# Improving a nanobody against an XRE family transcriptional regulator, one swap at a time

The target is an XRE family transcriptional regulator from Bacteria; the sequence shown may be one domain of it.

Target: MNMKVFFRNLIQRCTMTVNDAVAKRIAKLLAEKNMTQYRLEQLSGIQHGHMQWIMSGKSKTVTLSTVMMIAHGFGMTVLEFLNDDSFLYENLDVE

Starting nanobody (VHH): EVQLVESGGGLVQAGGSLRLSCVASGIILSRHINAWYRQPPGNERDWVATIIDDVSVYADSVKGRFTVSRDNAKNTLYLQMNSLEPEDTATYYCWDKDRAIWGQGTLVTVSS

In silico complex, binder last:
Amino acid sequence: MNMKVFFRNLIQRCTMTVNDAVAKRIAKLLAEKNMTQYRLEQLSGIQHGHMQWIMSGKSKTVTLSTVMMIAHGFGMTVLEFLNDDSFLYENLDVE
Amino acid sequence: EVQLVESGGGLVQAGGSLRLSCVASGIILSRHINAWYRQPPGNERDWVATIIDDVSVYADSVKGRFTVSRDNAKNTLYLQMNSLEPEDTATYYCWDKDRAIWGQGTLVTVSS
């Protein structure tokens, strides 16, 4: 067995999905800005059911357009939103 | 046998508090994602709270009243429920994302 493949598989057992990283970033920003999820929904234009699907962890992935809308709702560029250690490749299960 | 077992439900008056526990058997709980859901009588199962690593996320209806936590040493997920309202009446379930399994549920009844 290739050692690189072995370590990758071991690391992926301990990682989160892209959706989970997005949900975590949202939760941090809501707390930091003292903002409700409802207010973010209003500012981003994301439907309540969709936001709840993201925040609950039921989804594995999230589209870039959705991330851009979320960042806009926080008054941020998408680059500023993604500037967090949760999005480092070694922390994510991207498959 | 692998399973999640919820406990701590019961009858409580409005304004009261309960602490629910979810103990995993035969597996180690996910270190990243666990959640609580609830099913009010005659209704669909609703999301309550999720714990992602060291960050907790709550449905707006319970934020400020409920706290989710995880004790990895005890292989246990907790839900502290304060300021309970009759609308919180439901069967509460824990969920482990990695294994996609549910517990059997624990009934919480909040009387006015």
């Amino acid at each position: 067995m290739n050692m690189k493949v072995f370590f990758r598989n071991l690391i992926q057992r301990c990682t989160m999905t892209v959706n989970d990283a997005v949900a975590k970033r949202i939760a941090k920003l809501l707390a930091e800005k003292n903002m409700t999820q409802y207010r973010l929904e209003q500012l981003s234009g994301i439907q309540h059911g969709h936001m709840q699907w993201i925040m609950s962890g039921k989804s594995k992935t999230v589209t870039l357009s959705t991330v851009m809308m979320i960042a806009h709702g926080f008054g941020m560029t998408v680059l500023e939103f993604l500037n967090d250690d949760s999005f480092l490749y070694e922390n994510l299960d991207v498959e | 046998e692998v399973q999640l077992v919820e406990s701590g439900g019961g009858l409580v008056q409005a304004g009261g508090s309960l602490r629910l526990s979810c103990v995993a058997s035969g597996i180690i709980l996910s270190r990243h994602i666990n959640a609580w859901y609830r099913q009010p009588p005659g209704n669909e199962r609703d999301w309550v709270a999720t714990i992602i690593d060291d960050v907790s996320v709550y449905a707006d209806s319970v934020k400020g009243r409920f706290t989710v936590s995880r004790d990895n040493a005890k292989n246990t997920l907790y839900l502290q429920m304060n300021s309970l309202e009759p609308e919180d009446t439901a069967t509460y379930y824990c969920w482990d994302k990695d294994r996609a399994i549910w517990g059997q549920g624990t009934l919480v009844t909040v009387s006015s």

Every structure and every change in binding below is a computer model's prediction, not an observation, so whether any of these designs really binds is unknown. Residues are numbered sequentially along each chain as shown, not by an antibody scheme.

## V55I and V57P

The way I see it, V55I with V57P was a non-event for predicted binding. Both positions are in CDR2. V55 had packed against the target's K24 and K28, and I55 kept only K24. V57 had rested on the target's M55, and P57 touched A27 as well. One nonpolar side chain replaced another at each site, which may be why the small losses and gains roughly cancelled. The starting design remained the best design so far.

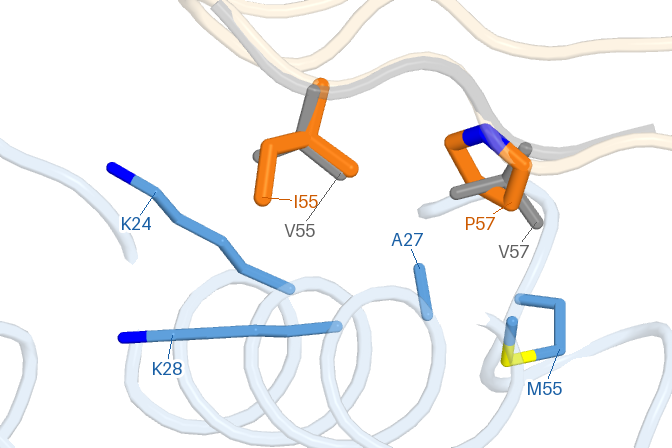
Close-up of V55I and V57P near the target's K24, A27, K28 and M55, with the old side chains in gray, the new ones in orange and the target's residues in blue. In every panel, a dashed line is a polar contact in that particular model; a bond that most other predictions lack is treated as absent in the text.

## H32D

For binding to the target, H32D was predicted to be detrimental. H32, in CDR1, had packed on the target's C14 and T15, and its side chain had hydrogen-bonded to their backbone. The model could not place the D32 variant with any assurance, so its new contacts can't be read. Aspartate is shorter than histidine and negatively charged, and probably could not replace those contacts. The swap was not carried forward.

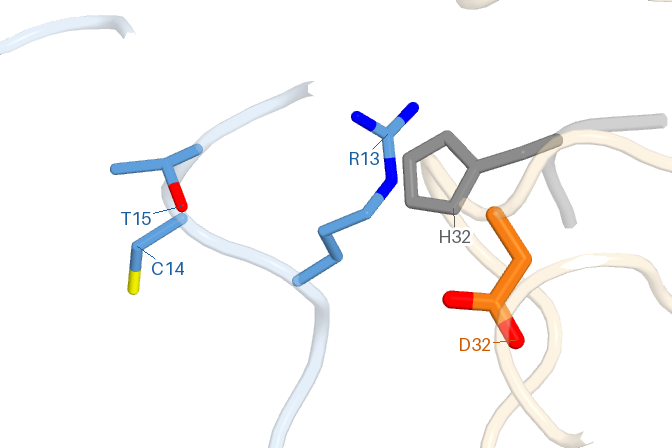
Close-up of H32D near the target's R13, C14 and T15.

## I33A

In the I33A variant, the binder's hold on the target was predicted to be much stronger. I33, in CDR1, had set a greasy side chain against the target's acidic D20. With A33, the binder's own backbone hydrogen-bonded to D20, I52 packed on D20, and R31 hydrogen-bonded to the target's N91. There were costs: H32 let go of the target's C14, and W47 lost M55. Taking a bulky nonpolar group away from a charged residue probably let the loop sit better. I33A was carried forward in the new best design so far.

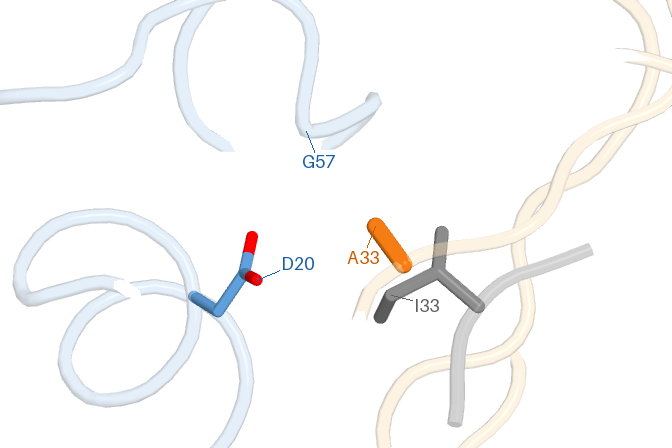
Close-up of I33A near the target's D20 and G57.

## H32E and S56P

Effect of H32E with S56P: predicted to be favorable for binding, by a plain margin. In the best design so far, H32 in CDR1 packed on the target's Q12. E32 kept that contact but brought a negative charge near the target's acidic D20 and D93, which should not help by itself. In CDR2, the binder's S56 had no steady contact, and P56 only grazed the target's A27. Nearby, R31 gained packing on T15 and W47 regained M55, while D54 lost its salt bridge with K24. The contacts don't clearly explain the gain, and the two swaps can't be separated. Both were carried forward.

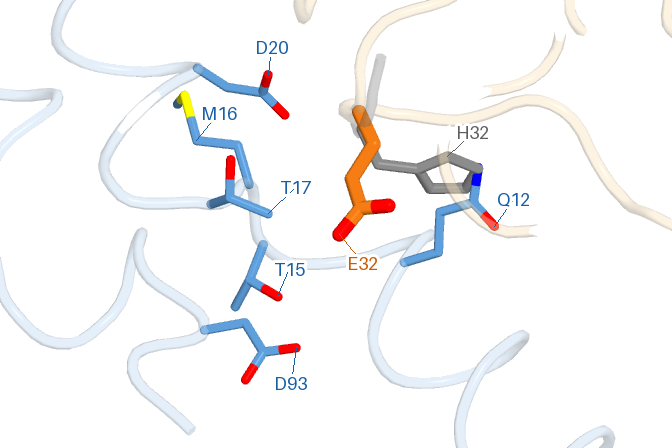
Close-up of H32E near the target's Q12, T15, M16, T17, D20 and D93.

## V57F

Tagged V57F, this variant was predicted to bind the target far less readily. V57, in CDR2, packed on the target's A27 and M55. F57 covered both and reached A23 too, yet the binder's D60 lost its hydrogen bonds to the backbone of the target's Q37 and Y38. The larger ring probably crowded this spot and cost more nearby than it earned. V57 stayed in the best design so far.

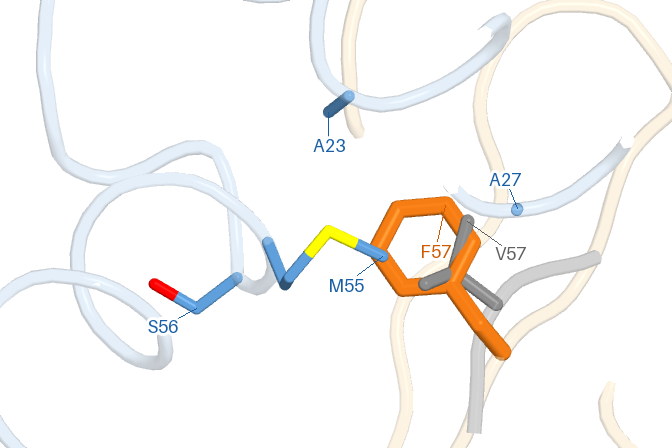
Close-up of V57F near the target's A23, A27, M55 and S56.

## A35T

The way I see it, A35T was a heavy loss for predicted binding. A35, at the end of CDR1, made only light contact with the target's S56. T35 hydrogen-bonded to the backbone of S56, but T50 gave up its own bond to that same backbone, and K97 lost both its packing on D20 and its bond to the backbone of S59. A larger, polar side chain seems to have gained one bond by disturbing better ones. The swap was dropped.

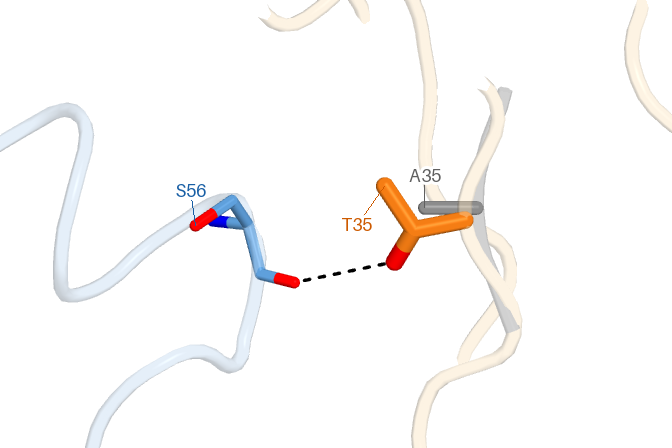
Close-up of A35T near the target's S56.

## G26S

For binding to the target, G26S was predicted to be strongly detrimental. Position 26, in CDR1, had no steady contact with the target before or after. The change showed up at R31 instead, which lost its hydrogen bond to the backbone of the target's C14 and its packing on T15. I52 gained packing on A23 and K24, without making up the difference. Glycine is unusually flexible, so the added side chain may have altered the loop's shape. G26 was kept.

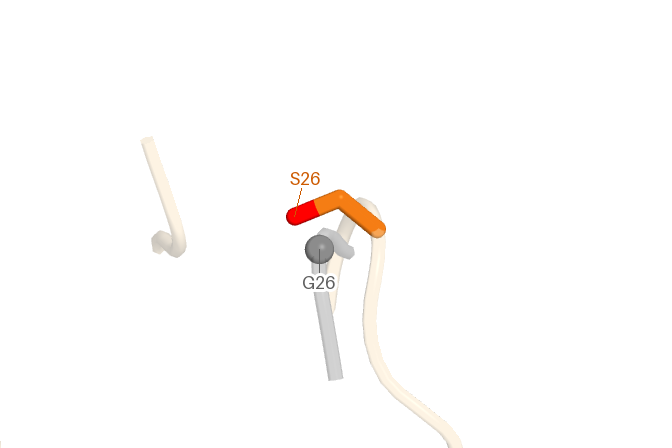
Close-up of G26S, with the old binder laid onto the new pose and no target residue close enough to be drawn.

## D53G

In the D53G variant, the binder's hold on the target was predicted to be much weaker. D53, in CDR2, packed on the target's K24 and formed a salt bridge with it. G53 has no side chain to do either, and it made no steady contact. R31 also lost its contacts with the target's C14 and T15. Losing a negative charge that faced a positive one is the likeliest reason. D53 stayed.

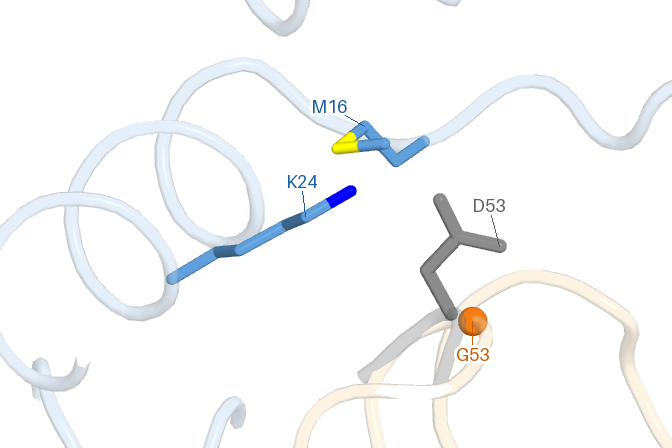
Close-up of D53G near the target's M16 and K24.

## K97Q

Effect of K97Q: predicted to be very unfavorable for binding. K97, in CDR3, did several jobs at once: a salt bridge with the target's D20, hydrogen bonds to T17 and to the backbone of G57 and S59, and packing on D20, G57 and K60. The model had no dependable placement for the Q97 variant, so what replaced them is unclear. Glutamine is polar but uncharged, so it could not form the salt bridge with D20. K97 was kept.

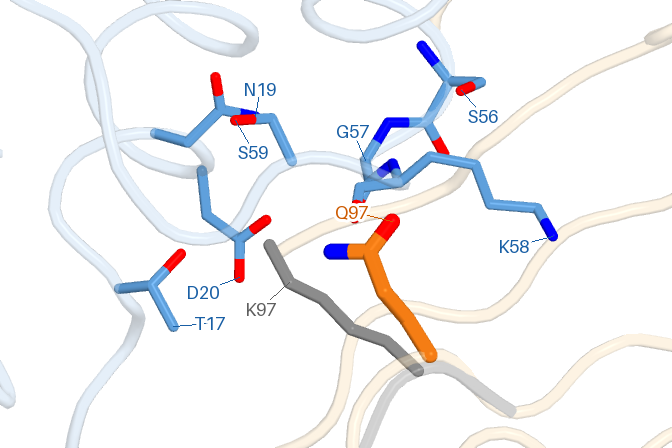
Close-up of K97Q, with the variant laid onto the earlier design's pose, near the target's T17, N19, D20, S56, G57, K58 and S59.

## W95Y

Tagged W95Y, this variant was predicted to bind the target far less readily. W95, in CDR3, packed on the target's G57 and K58. Y95 is aromatic too, but smaller, and it held no steady contact. Nearby, K97 lost packing on D20 and K60, and R31 lost T15, while I52 gained K24. The site probably needs tryptophan's full breadth. W95 stayed in the best design so far.

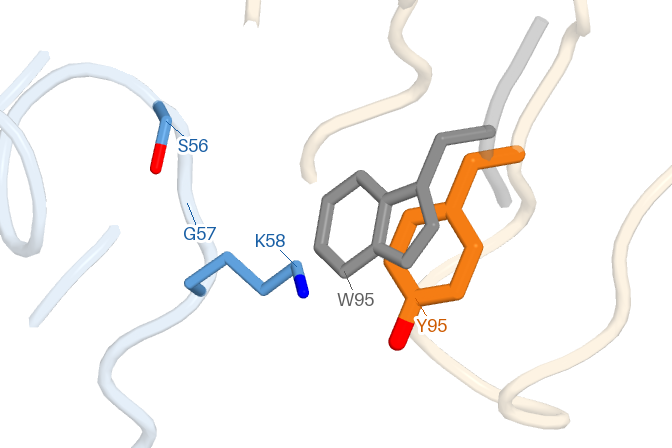
Close-up of W95Y near the target's S56, G57 and K58.

## E32D and V55I

The way I see it, E32D with V55I was a heavy loss for predicted binding. In CDR1, E32 packed on the target's Q12 and lay near the acidic D20 and D93. The shorter D32 lost Q12 but still sat near D20. In CDR2, I55 kept V55's packing on K24 and K28. V57 also lost A27, and D60 lost its bond to the backbone of Q37. These changes look modest beside so large a predicted drop, and the swaps can't be separated. Neither was carried forward.

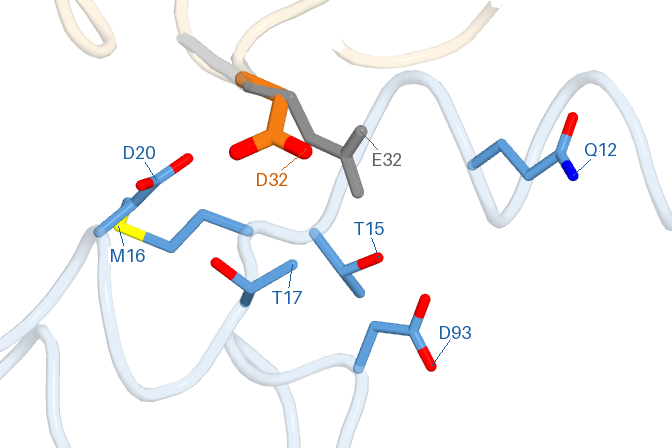
Close-up of E32D near the target's Q12, T15, M16, T17, D20 and D93.

## A33N and D98Y

For binding to the target, A33N with D98Y was predicted to be strongly detrimental. In CDR1, N33 hydrogen-bonded to the target's D20 and packed on it. In CDR3, D98 had formed a salt bridge with the target's R8 and packed on Q12; Y98 packed on T15 instead. R31 lost its contacts with C14 and T15. The missing salt bridge may have contributed, since tyrosine carries no matching charge, but the pair can't be untangled. Both swaps were dropped.

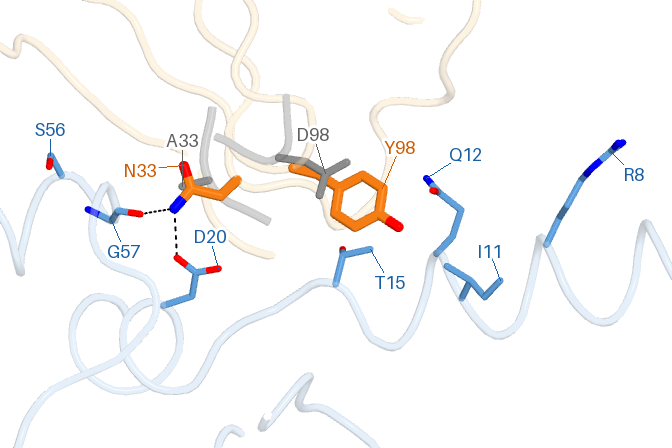
Close-up of A33N and D98Y near the target's R8, I11, Q12, T15, D20, S56 and G57.

## V57A

In the V57A variant, the binder's hold on the target was predicted to be stronger, by a plain margin. V57 had packed on the target's A27 and M55, and A57 only skimmed them. Elsewhere, I52 gained packing on K24, K97 gained packing on T17, and K63 hydrogen-bonded to the backbone of M35. A smaller side chain in CDR2 probably eased the fit for its neighbors. V57A was carried forward in the new best design so far.

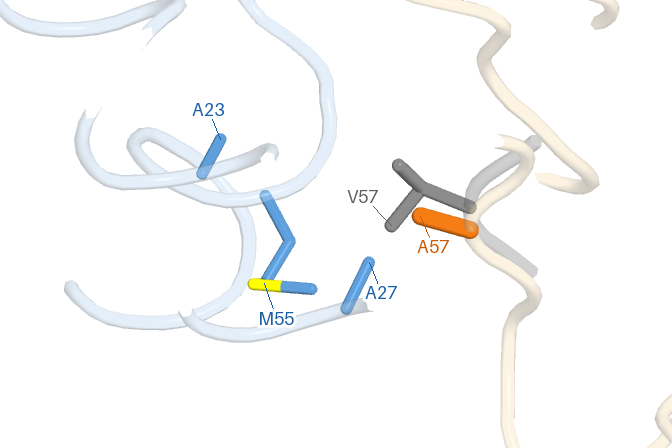
Close-up of V57A near the target's A23, A27 and M55.

## K97L

Effect of K97L: predicted to be very unfavorable for binding. K97 in CDR3 still had its salt bridge with the target's D20 and its hydrogen bonds to T17, G57 and S59. The L97 variant could not be placed reliably. Leucine fills space but has neither the charge nor the hydrogen-bonding ability of lysine, the probable cause of the drop. K97 was kept.

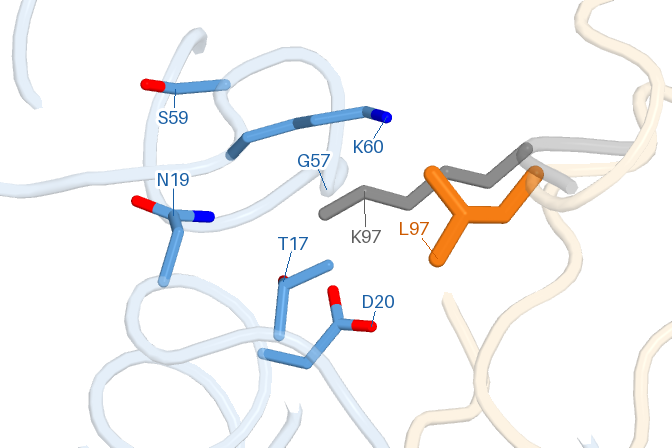
Close-up of K97L, with the variant laid onto the earlier design's pose, near the target's T17, N19, D20, G57, S59 and K60.

## D53E and Y58W

Tagged D53E with Y58W, this variant was predicted to bind the target less readily. Both positions are in CDR2. E53 kept the salt bridge with the target's K24 but packed on M16 rather than K24. W58 grazed Q37 much as Y58 had. The extra length of glutamate may have suited K24 less well, though the contacts don't settle which swap mattered. Neither was carried forward.

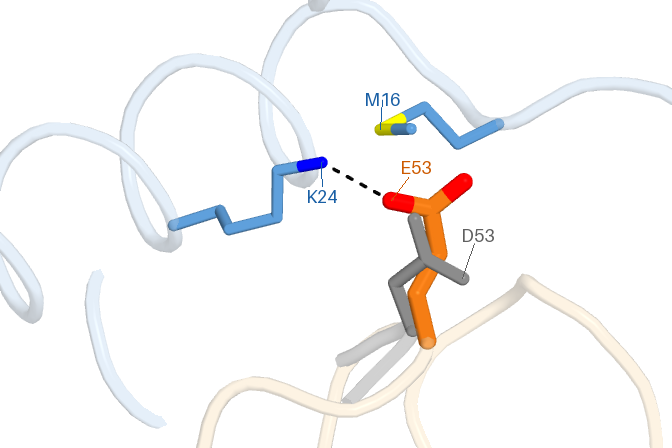
Close-up of D53E near the target's M16 and K24.

## E32A and A33S

The way I see it, E32A with A33S was a loss for predicted binding. Both are in CDR1. A32 removed the negative charge near the target's D20 and D93 and packed on M16. S33 lost the backbone hydrogen bond to D20 that A33 had made, and K97 lost its packing on T17. The lost bond to D20 may have outweighed the relief from like charges, but the swaps weren't tested apart. The best design so far was unchanged.

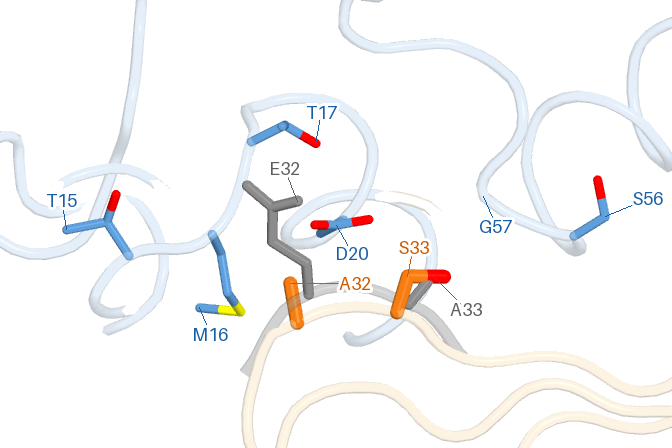
Close-up of E32A and A33S near the target's T15, M16, T17, D20, S56 and G57.

## A35K

For binding to the target, A35K was predicted to be strongly detrimental. A35, in CDR1, only brushed the target's S56. The model gave no trustworthy placement for the K35 variant, so its contacts can't be described. A long, charged side chain probably did not fit where a small nonpolar one had been. A35 was kept.

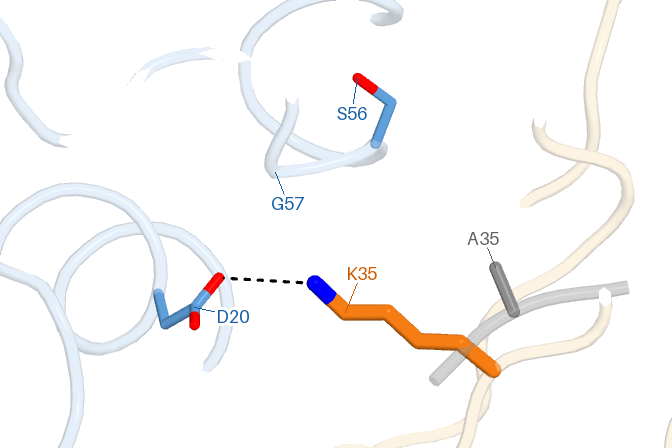
Close-up of A35K near the target's D20, S56 and G57.

## I52L and K97R

In the I52L and K97R variant, the binder's hold on the target was predicted to be much weaker. In CDR2, L52 kept I52's packing on the target's D20 and K24 and added A23. In CDR3, R97 kept the salt bridge with D20 and the bond to the backbone of G57, but lost T17, S59 and the packing K97 had provided. R31 also lost its bond to N91. Keeping the positive charge apparently wasn't enough, though I52L may share the blame. Both were dropped.

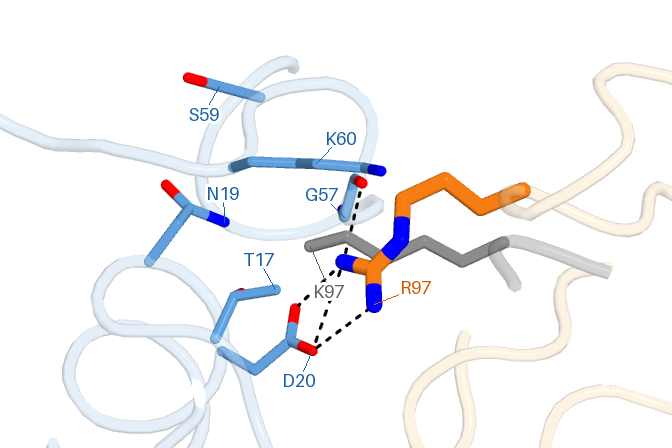
Close-up of K97R near the target's T17, N19, D20, G57, S59 and K60.

## R31P and D53R

Effect of R31P with D53R: predicted to be very unfavorable for binding. In CDR1, R31 had bonded to the backbone of the target's C14 and to N91; P31 barely reached R13. In CDR2, R53 gave up the salt bridge with K24 and packed on M16. A33 also lost its backbone bond to D20. Placing a positive charge where a negative one had met K24 probably hurt, but the shares can't be divided. Neither swap was carried forward.

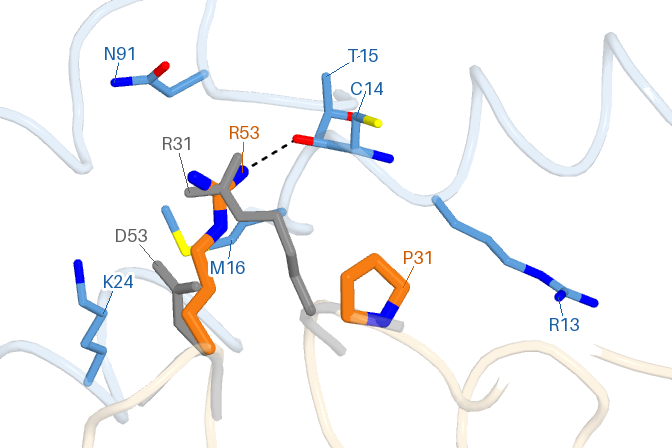
Close-up of R31P and D53R near the target's R13, C14, T15, M16, K24 and N91.

## The final design

The best design overall carried H32E, I33A, S56P and V57A, and was predicted to bind far better than the starting design.

Final design: EVQLVESGGGLVQAGGSLRLSCVASGIILSREANAWYRQPPGNERDWVATIIDDVPAYADSVKGRFTVSRDNAKNTLYLQMNSLEPEDTATYYCWDKDRAIWGQGTLVTVSS

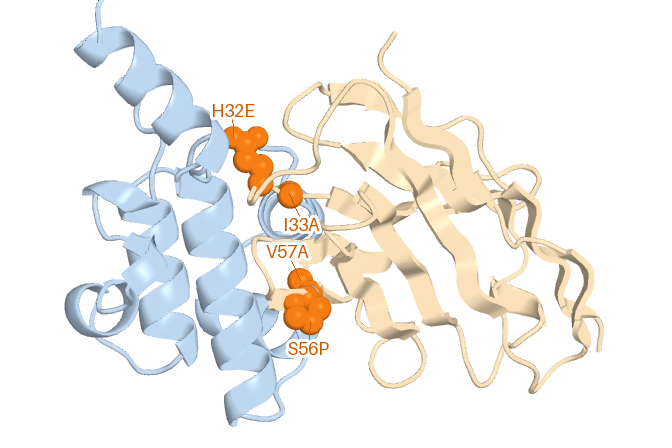
The whole final complex, with the target in pale blue, the binder in pale orange and the side chains that differ from the start as orange spheres.

## What this target wants from a binder

The predictions favor a binder that answers the target's charges. In CDR3, position 97 wants lysine, which meets D20 and bonds around T17, G57 and S59. Glutamine and leucine both fell far behind, and arginine did too, though alongside I52L. In CDR2, position 53 wants a negative charge facing K24. Glycine alone was much worse, and aspartate looked better than glutamate or arginine, with the doubt that each of those came with a partner.

Position 95 wants a broad aromatic side chain over G57 and K58: tryptophan far outdid tyrosine. Small side chains are favored where the fit seems tight. Alanine beat isoleucine at 33, threonine and lysine at 35, and valine at 57, where phenylalanine was much worse. Glycine is worth keeping at 26, even though it doesn't touch the target.

Some lessons are less certain. R31 holds C14 and N91 in the final model, but its only replacement, proline, came with D53R. Glutamate at 32 arrived with S56P, and its place near D20 and D93 doesn't explain the gain. Y37, W47, T50 and W102 also touch the target, but they were never changed, so their importance is untested.

What to avoid, then, is bulk at 33, 35 or 57, loss of charge at 53 or 97, and any trade that wins one new contact by loosening the established ones around it.